Tuning a nanobody against Hypoxic response protein 1

The starting design was a 112-residue nanobody modelled against Hypoxic response protein 1 from Planctomycetota. The structures and binding effects described here come from computation, and none was measured.

Target: MSLVRDVLAGKGRNVATVPLGANALDAVQVMHDRRIGAVVVMDGEEIAGIFTERDVMNRIVFEGRDAADTPIRDVMTDKVAFVVPHTSLETCRTIMTRHKLRHLPVIEAGKLVGIISAGDILARELKDSEETIRYLHEYMHGGV

Starting nanobody: EVQLVESGGGLVQAGGSLRLSCVASGIPFIRFYMAWYRQPPGNERDWVATIAYSKTDYADSVKGRFTVSRDNAKNTLYLQMNSLEPEDTATYYCWDKNDEIWGQGTLVTVSS

The predicted pose of the binder on its target:
Amino acid sequence: MSLVRDVLAGKGRNVATVPLGANALDAVQVMHDRRIGAVVVMDGEEIAGIFTERDVMNRIVFEGRDAADTPIRDVMTDKVAFVVPHTSLETCRTIMTRHKLRHLPVIEAGKLVGIISAGDILARELKDSEETIRYLHEYMHGGV
Amino acid sequence: EVQLVESGGGLVQAGGSLRLSCVASGIPFIRFYMAWYRQPPGNERDWVATIAYSKTDYADSVKGRFTVSRDNAKNTLYLQMNSLEPEDTATYYCWDKNDEIWGQGTLVTVSS
């Protein structure tokens, strides 16, 4: 059973963040440049919220806002669920489905240490399935 | 099923203190945004305090007297109420933004 820490080991520990004083375009630029769907909004060392592609669609594009003129604090989401490194991926999927979330920030010892996405979980589960299929194929055809 | 269960209410003399607790059940995760509300007898539910991860905010009527805090390991939200006044008499409710649910409430009565 894969855990949150197994996903983070593959991604690294770098979390994309923007400061609370940023505008929405600053956040979109980070998301674009890093090819990610979310950034964590920070007020100094404190987590202030998360800003996602869903927020871009719903709170900027749908509402007709100019991203460069919109403070991130006005459009970030504070509907956030955190997990810890030993949380199972099954539990993460349940949280995401129940709360309609696609990203879960990860807290260890009170510190932000990562963020995982629904895509990250799917990728890990596909890797685990491919390894199982390869093992079974080797067992059936390559064993002694 | 997720539930929020408030406790710690009761009868207290003016000037006294109480600590309310709100325990969240169900799937274990750390909730970012939780809040306390109160409903005085015969009145509407009023906002009291919010905690967003570690950042707190308070209604003007309770600033300096009430403190909201959390214990993420226990999935518990607290409200420390000091220097209680008869006007603080209400049923106190916990609210969770993730599930958008209310607890059952805990009654606080402050006598003169």

Numbering runs sequentially along each chain, with no antibody scheme. The binder's CDR1 lay along the target's Val80–Phe82 strand, with Ile30 and Phe32 making backbone hydrogen bonds, while Ile27 and Phe29 reached the target's helix at Ile95. In CDR2, Tyr53 rested against the target's Ile47, Phe82 and Ile107, and Ser54 hydrogen-bonded to its Glu46. CDR3 met the target's His99 and formed salt bridges with its Asp78 and Arg98. Each mutant was built on, and compared with, the best so far, called the working design.

1. The complex bearing Y53H was predicted to be far looser than the starting one. The binder's Tyr53 had covered a hydrophobic patch and hydrogen-bonded to the backbone of the target's Gly110. With histidine, no reliable placement emerged, perhaps because its smaller, more polar ring suited the patch poorly.

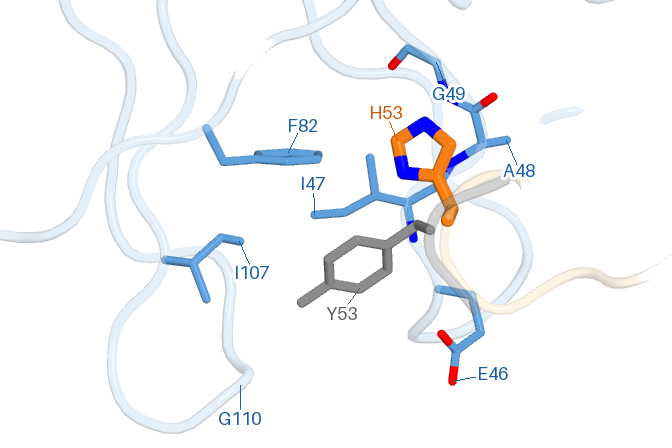
Y53H overlaid on the earlier pose near the target's Ile47, Phe82, Ile107 and Gly110, with the old side chain gray, the new one orange and target residues blue. The close-ups each come from a single predicted structure, whose polar contacts are dashed; the text goes by what most predictions agree on, which may be fewer bonds.

2. The thing to know about N98F is that it left the predicted interaction about the same. In CDR3, Asn98 had touched only the target's His99, whereas phenylalanine spread across Lys79, Val80, Ala81, Ile95, His99 and Leu101. The binder's Glu100 gained a salt bridge to the target's Lys79, but its Asp99 lost the one to Arg98, and a backbone hydrogen bond to His99 went too. Gains and losses may have cancelled, and the replacement was not kept.

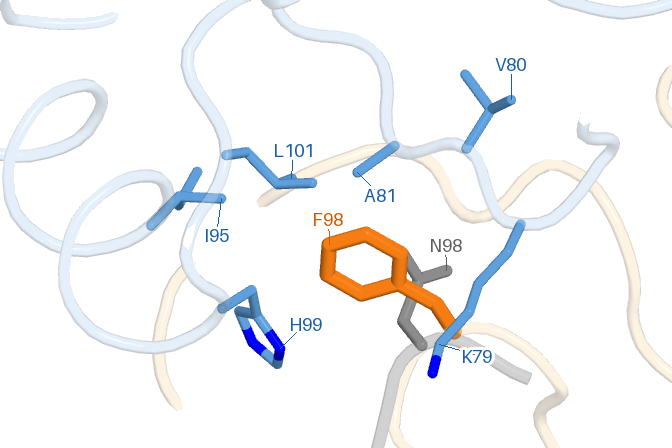
N98F beside the target's Val80, Ala81, Ile95, His99 and Leu101.

3. Think of F32L/Y33W/S54T as a large downgrade to predicted binding. The original residues had met the target's Val80 strand, Asp78 and Glu46, respectively. The mutant had no dependable pose, so the contacts could not show which replacement was responsible.

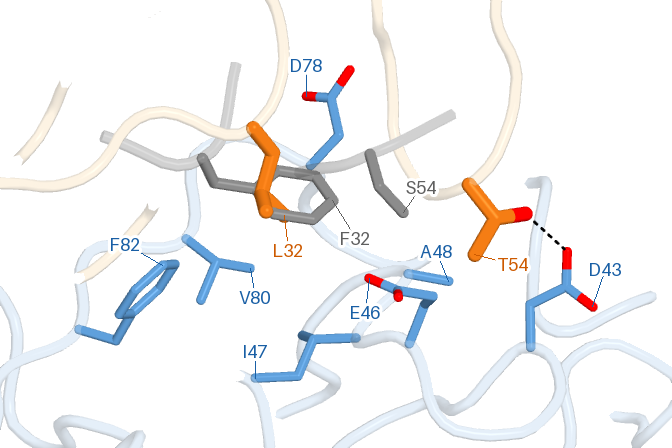
F32L and S54T near the target's Glu46, Ile47, Val80 and Phe82.

4. On this prediction, A52K/N98F would make binding stronger, and it became the working design. In CDR2, Ala52 had made no lasting contact, but the long, positive lysine formed a salt bridge with the target's Asp78. Phe98 sat as in mutant 2. Since N98F alone had been neutral, the lysine probably made the difference, at least in this pairing.

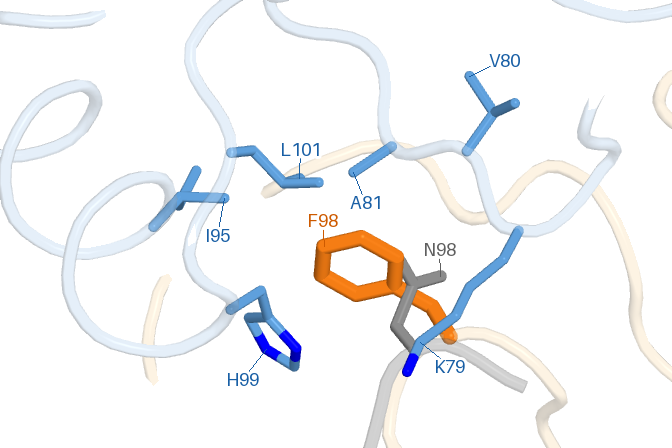
N98F among the target's Lys79, Val80, Ala81, Ile95, His99 and Leu101.

5. Mutant F29Y/Y33F/S54T showed enhanced binding in the model, and all three replacements were carried forward. The binder's rings at 29 and 33 kept their target partners, Ala81 and Ile95 for the first and Asp78 for the second. Thr54 retained serine's hydrogen bond to the target's Glu46 and added one involving the backbone, while the binder's Phe98 gained a backbone bond to His99. These bonds may have helped, but no single replacement could be credited.

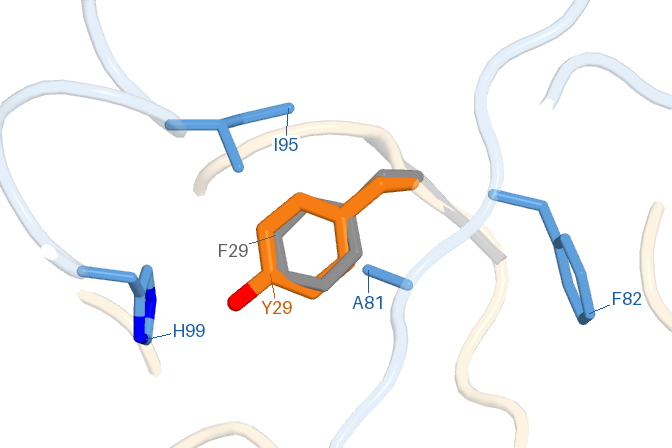
F29Y near the target's Ala81, Phe82, Ile95 and His99.

6. The complex with P28Y/F98Y was expected to be much looser than with the working design. The binder's Pro28 had touched the target's Thr91, and Phe98 had occupied the largely hydrophobic site by Ile95 and Leu101. No convincing pose remained. Burying a hydroxyl there could have been costly, as could losing proline's rigidity in CDR1.

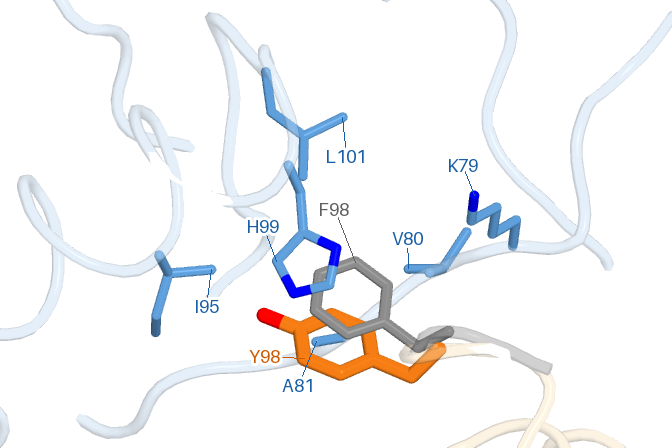
F98Y superimposed on the earlier pose near the target's Val80, Ile95, His99 and Leu101.

7. Y29E/F33V/F98P greatly weakened the predicted interaction. The binder's Glu29 kept tyrosine's contacts and added a salt bridge to the target's Arg98 and a hydrogen bond to its His99, while Val33 still touched Asp78. Pro98, however, reached only the target's Val80 and His99. The new polar contacts evidently fell short, possibly because so much hydrophobic surface was left uncovered.

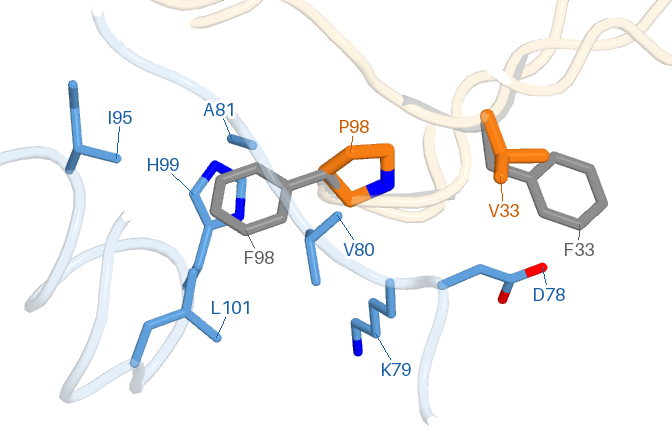
F98P and F33V near the target's Asp78, Val80, Ile95 and His99.

8. F32D/Y53S amounted to a major downgrade in computed binding. The binder's Asp32 kept contact with the target's Val80 and Phe82 but lost Ile47, Ala48, Asp78 and the backbone hydrogen bond. Ser53 merely grazed the target's Glu46, and the binder's Lys52 lost its salt bridge. Small polar residues probably covered this hydrophobic area badly, and the new aspartate may also have repelled the target's Asp78.

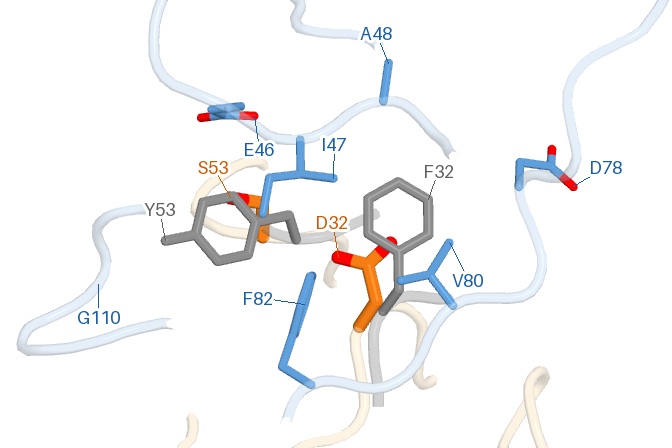
F32D and Y53S near the target's Glu46, Ile47, Asp78, Val80 and Phe82.

9. By this prediction, Y53F would make binding about the same, so tyrosine stayed. Phenylalanine gave up the hydrogen bond to the target's Gly110 but kept Glu46, Ile47 and Phe82 and reached Ile107. Together with the histidine result, this suggested that a large hydrophobic ring mattered more than the hydroxyl.

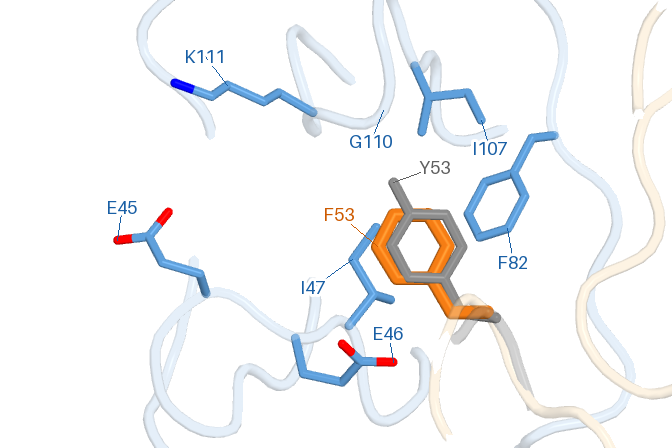
Y53F beside the target's Glu46, Ile47, Phe82, Ile107 and Gly110.

10. Mutant F98T had sharply diminished binding in the model. Threonine hydrogen-bonded to the backbone of the target's Val80 and stayed with His99, but gave up Lys79, Ala81, Ile95 and Leu101. The binder's Phe32 also lost its backbone bond to Val80. Although the similarly small asparagine had matched phenylalanine in the starting design, this later interface seemed to depend on the ring.

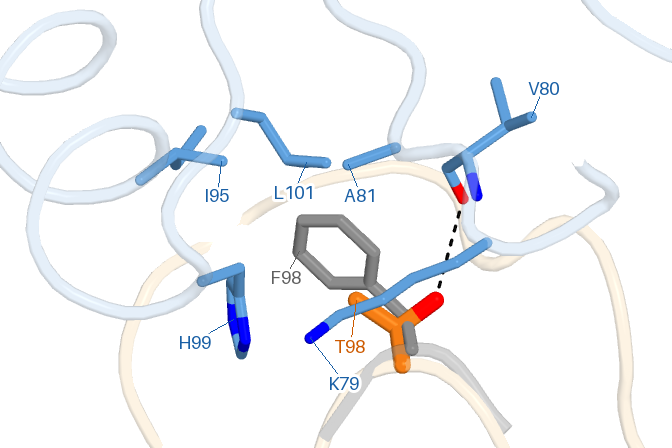
F98T near the target's Val80, Ala81, Ile95, His99 and Leu101.

11. The complex carrying T54D was predicted to be far looser. The binder's Thr54 had hydrogen-bonded to the target's Glu46, and with aspartate no trustworthy pose was found. Unlike serine or threonine, aspartate has no hydroxyl to donate a hydrogen bond, and its negative charge probably repelled the glutamate.

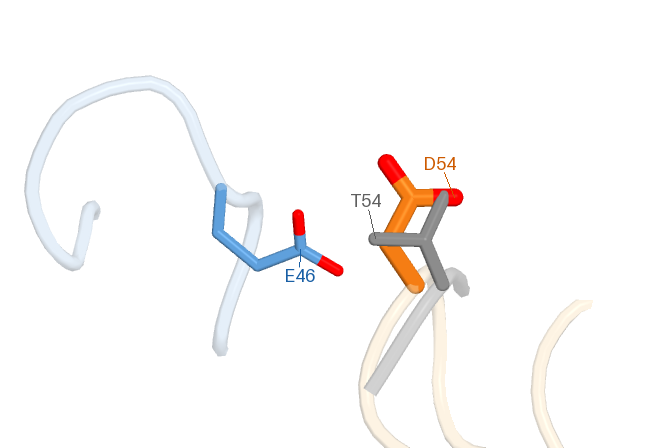
T54D overlaid on the earlier pose beside the target's Glu46.

12. What stood out about Y29F/I30T/D99N was how much it weakened the modelled interaction. The binder's Tyr29 had touched the target's Ala81 and Ile95, Ile30 had lain against Phe82, and Asp99 had hydrogen-bonded to His99. The mutant could not be placed reliably. Phe29 had been tolerated in earlier designs, which cast more suspicion on the other two replacements.

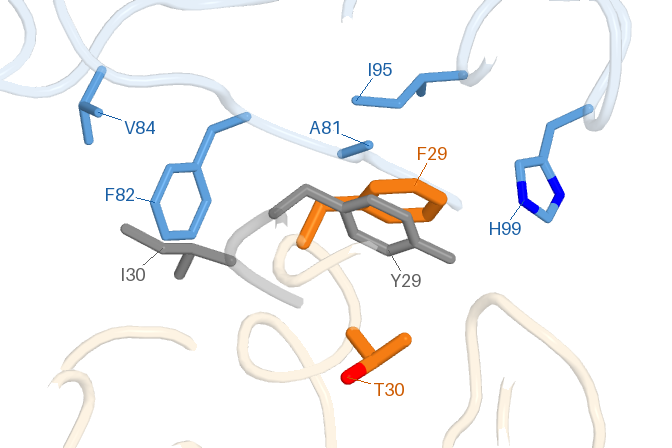
Y29F and I30T near the target's Ala81, Phe82, Val84 and Ile95.

13. Think of F32L as an upgrade to predicted binding, and it became the working design. Leucine kept the backbone bond to the target's Val80 and the contacts with Ile47, Asp78, Val80 and Phe82, but released Ala48. The binder's Lys52 now lay against Ala48 and hydrogen-bonded to its backbone, so the smaller side chain may have made room. With F32L and S54T both in improved designs, Y33W became the likeliest culprit in mutant 3, though the backgrounds differed.

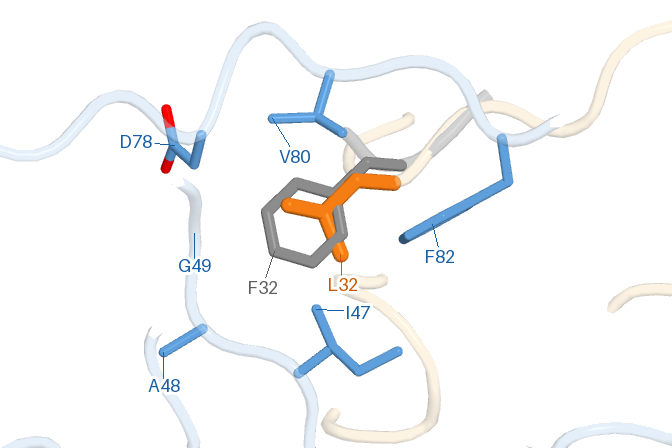
F32L among the target's Ile47, Ala48, Asp78, Val80 and Phe82.

14. On this prediction, L32V/F33D/F98T would make binding much weaker. No credible pose emerged. F98T had already been damaging alone, but valine may also have been too short to match Leu32's contacts, and aspartate at binder position 33 would have put a like charge near the target's Asp78.

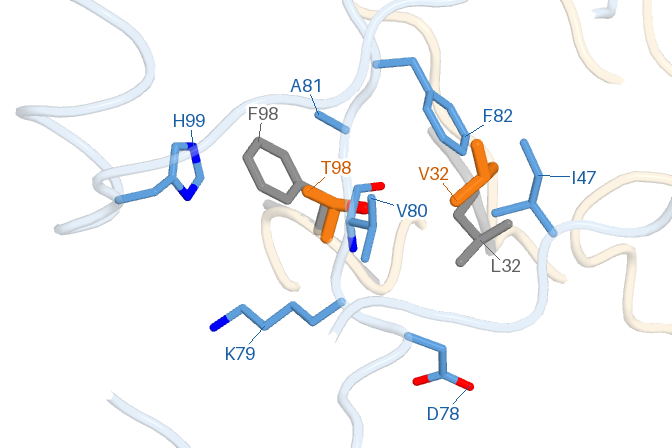
L32V and F98T superimposed on the earlier pose near the target's Ile47, Val80, Phe82 and His99.

15. Mutant K52R/Y53W/E100P roughly preserved the predicted binding and was not adopted. The binder's Arg52 still touched the target's Ala48 and Asp78, without lysine's hydrogen bond or salt bridge, and Pro100 lost glutamate's salt bridge to Lys79. Trp53 dropped the hydrogen bond to the target's Gly110 but covered more surface, including Phe82, which may have offset those losses.

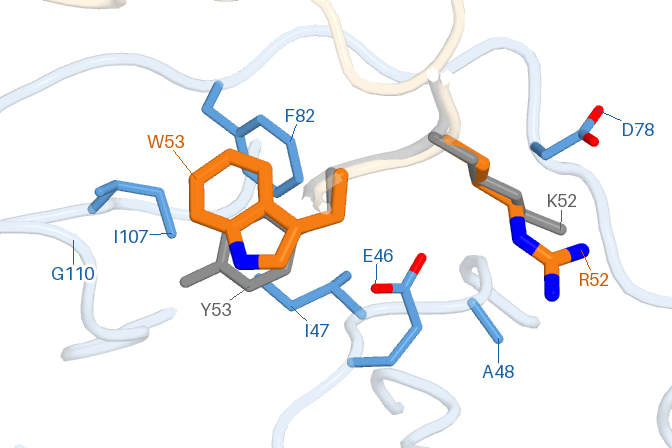
Y53W and K52R near the target's Ile47, Ala48, Asp78, Phe82 and Ile107.

16. The complex with P28T/F98N/D99N was computed to be far looser than with the working design. The binder's Pro28 had no lasting contact by then, while Phe98 filled its site and Asp99 hydrogen-bonded to the target's His99. The mutant settled into no clear pose. Losing the ring was a plausible cause, but the replacements could not be separated.

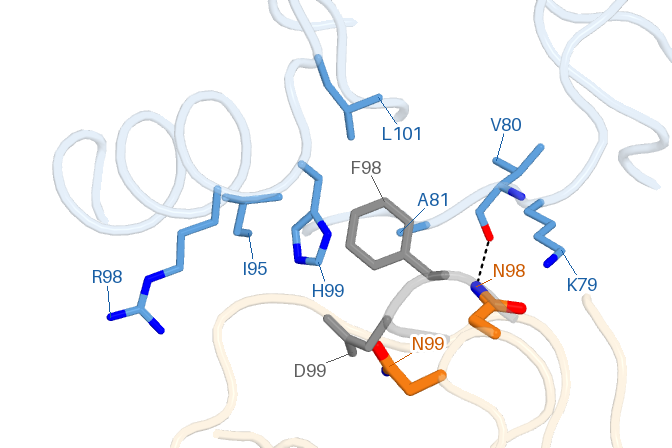
F98N and D99N near the target's Ile95, Arg98, His99 and Leu101.

17. The point about F98L is that it greatly weakened the predicted interaction. Leucine kept the target's Lys79, Ala81 and His99 but no longer reached Val80, Ile95 or Leu101. Hydrophobicity alone was apparently insufficient here without phenylalanine's reach and flat shape.

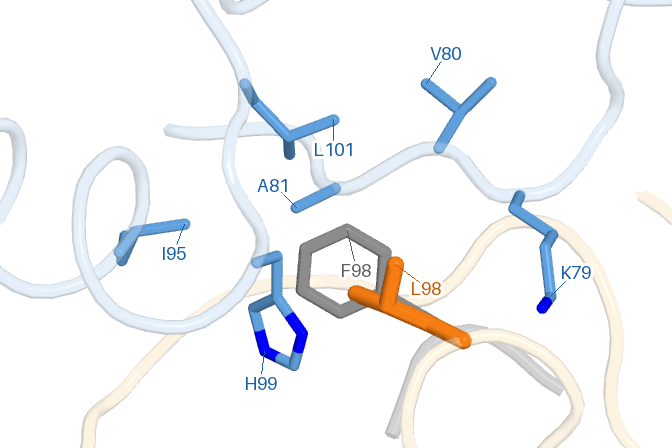
F98L beside the target's Lys79, Val80, Ala81, Ile95, His99 and Leu101.

The best design overall was mutant 13, carrying F29Y/F32L/Y33F/A52K/S54T/N98F. It had a confidently modelled interface and was predicted to bind far better than the start.

Final nanobody: EVQLVESGGGLVQAGGSLRLSCVASGIPYIRLFMAWYRQPPGNERDWVATIKYTKTDYADSVKGRFTVSRDNAKNTLYLQMNSLEPEDTATYYCWDKFDEIWGQGTLVTVSS

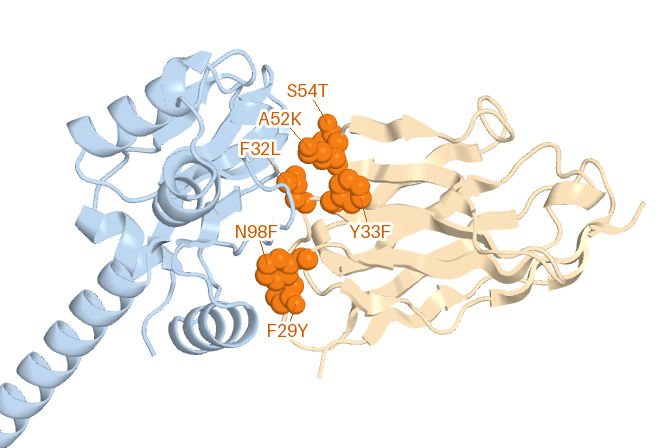
The whole final complex, with the target pale blue, the binder pale orange and side chains that differ from the start as orange spheres.

For this target, the predictions favored a CDR1 paired with the Val80–Phe82 strand through the backbones of binder residues 30 and 32, with leucine preferred to phenylalanine at 32. They favored a large aromatic at binder position 53, over the target's Ile47 and Ile107. Once the other gains were in place, they also favored phenylalanine at binder position 98, reaching the target's Val80, Ile95 and Leu101. Around these hydrophobic contacts, the preferred binder residues were lysine at 52, facing the target's Asp78, and a small hydroxyl-bearing residue at 54, facing its Glu46.

The predictions argued against histidine at 53, against shrinking Phe98 in the improved interface, and against acidic residues near the target's Glu46 or, less certainly, its Asp78. Mutants that gained polar contacts while giving up hydrophobic coverage were predicted to bind worse.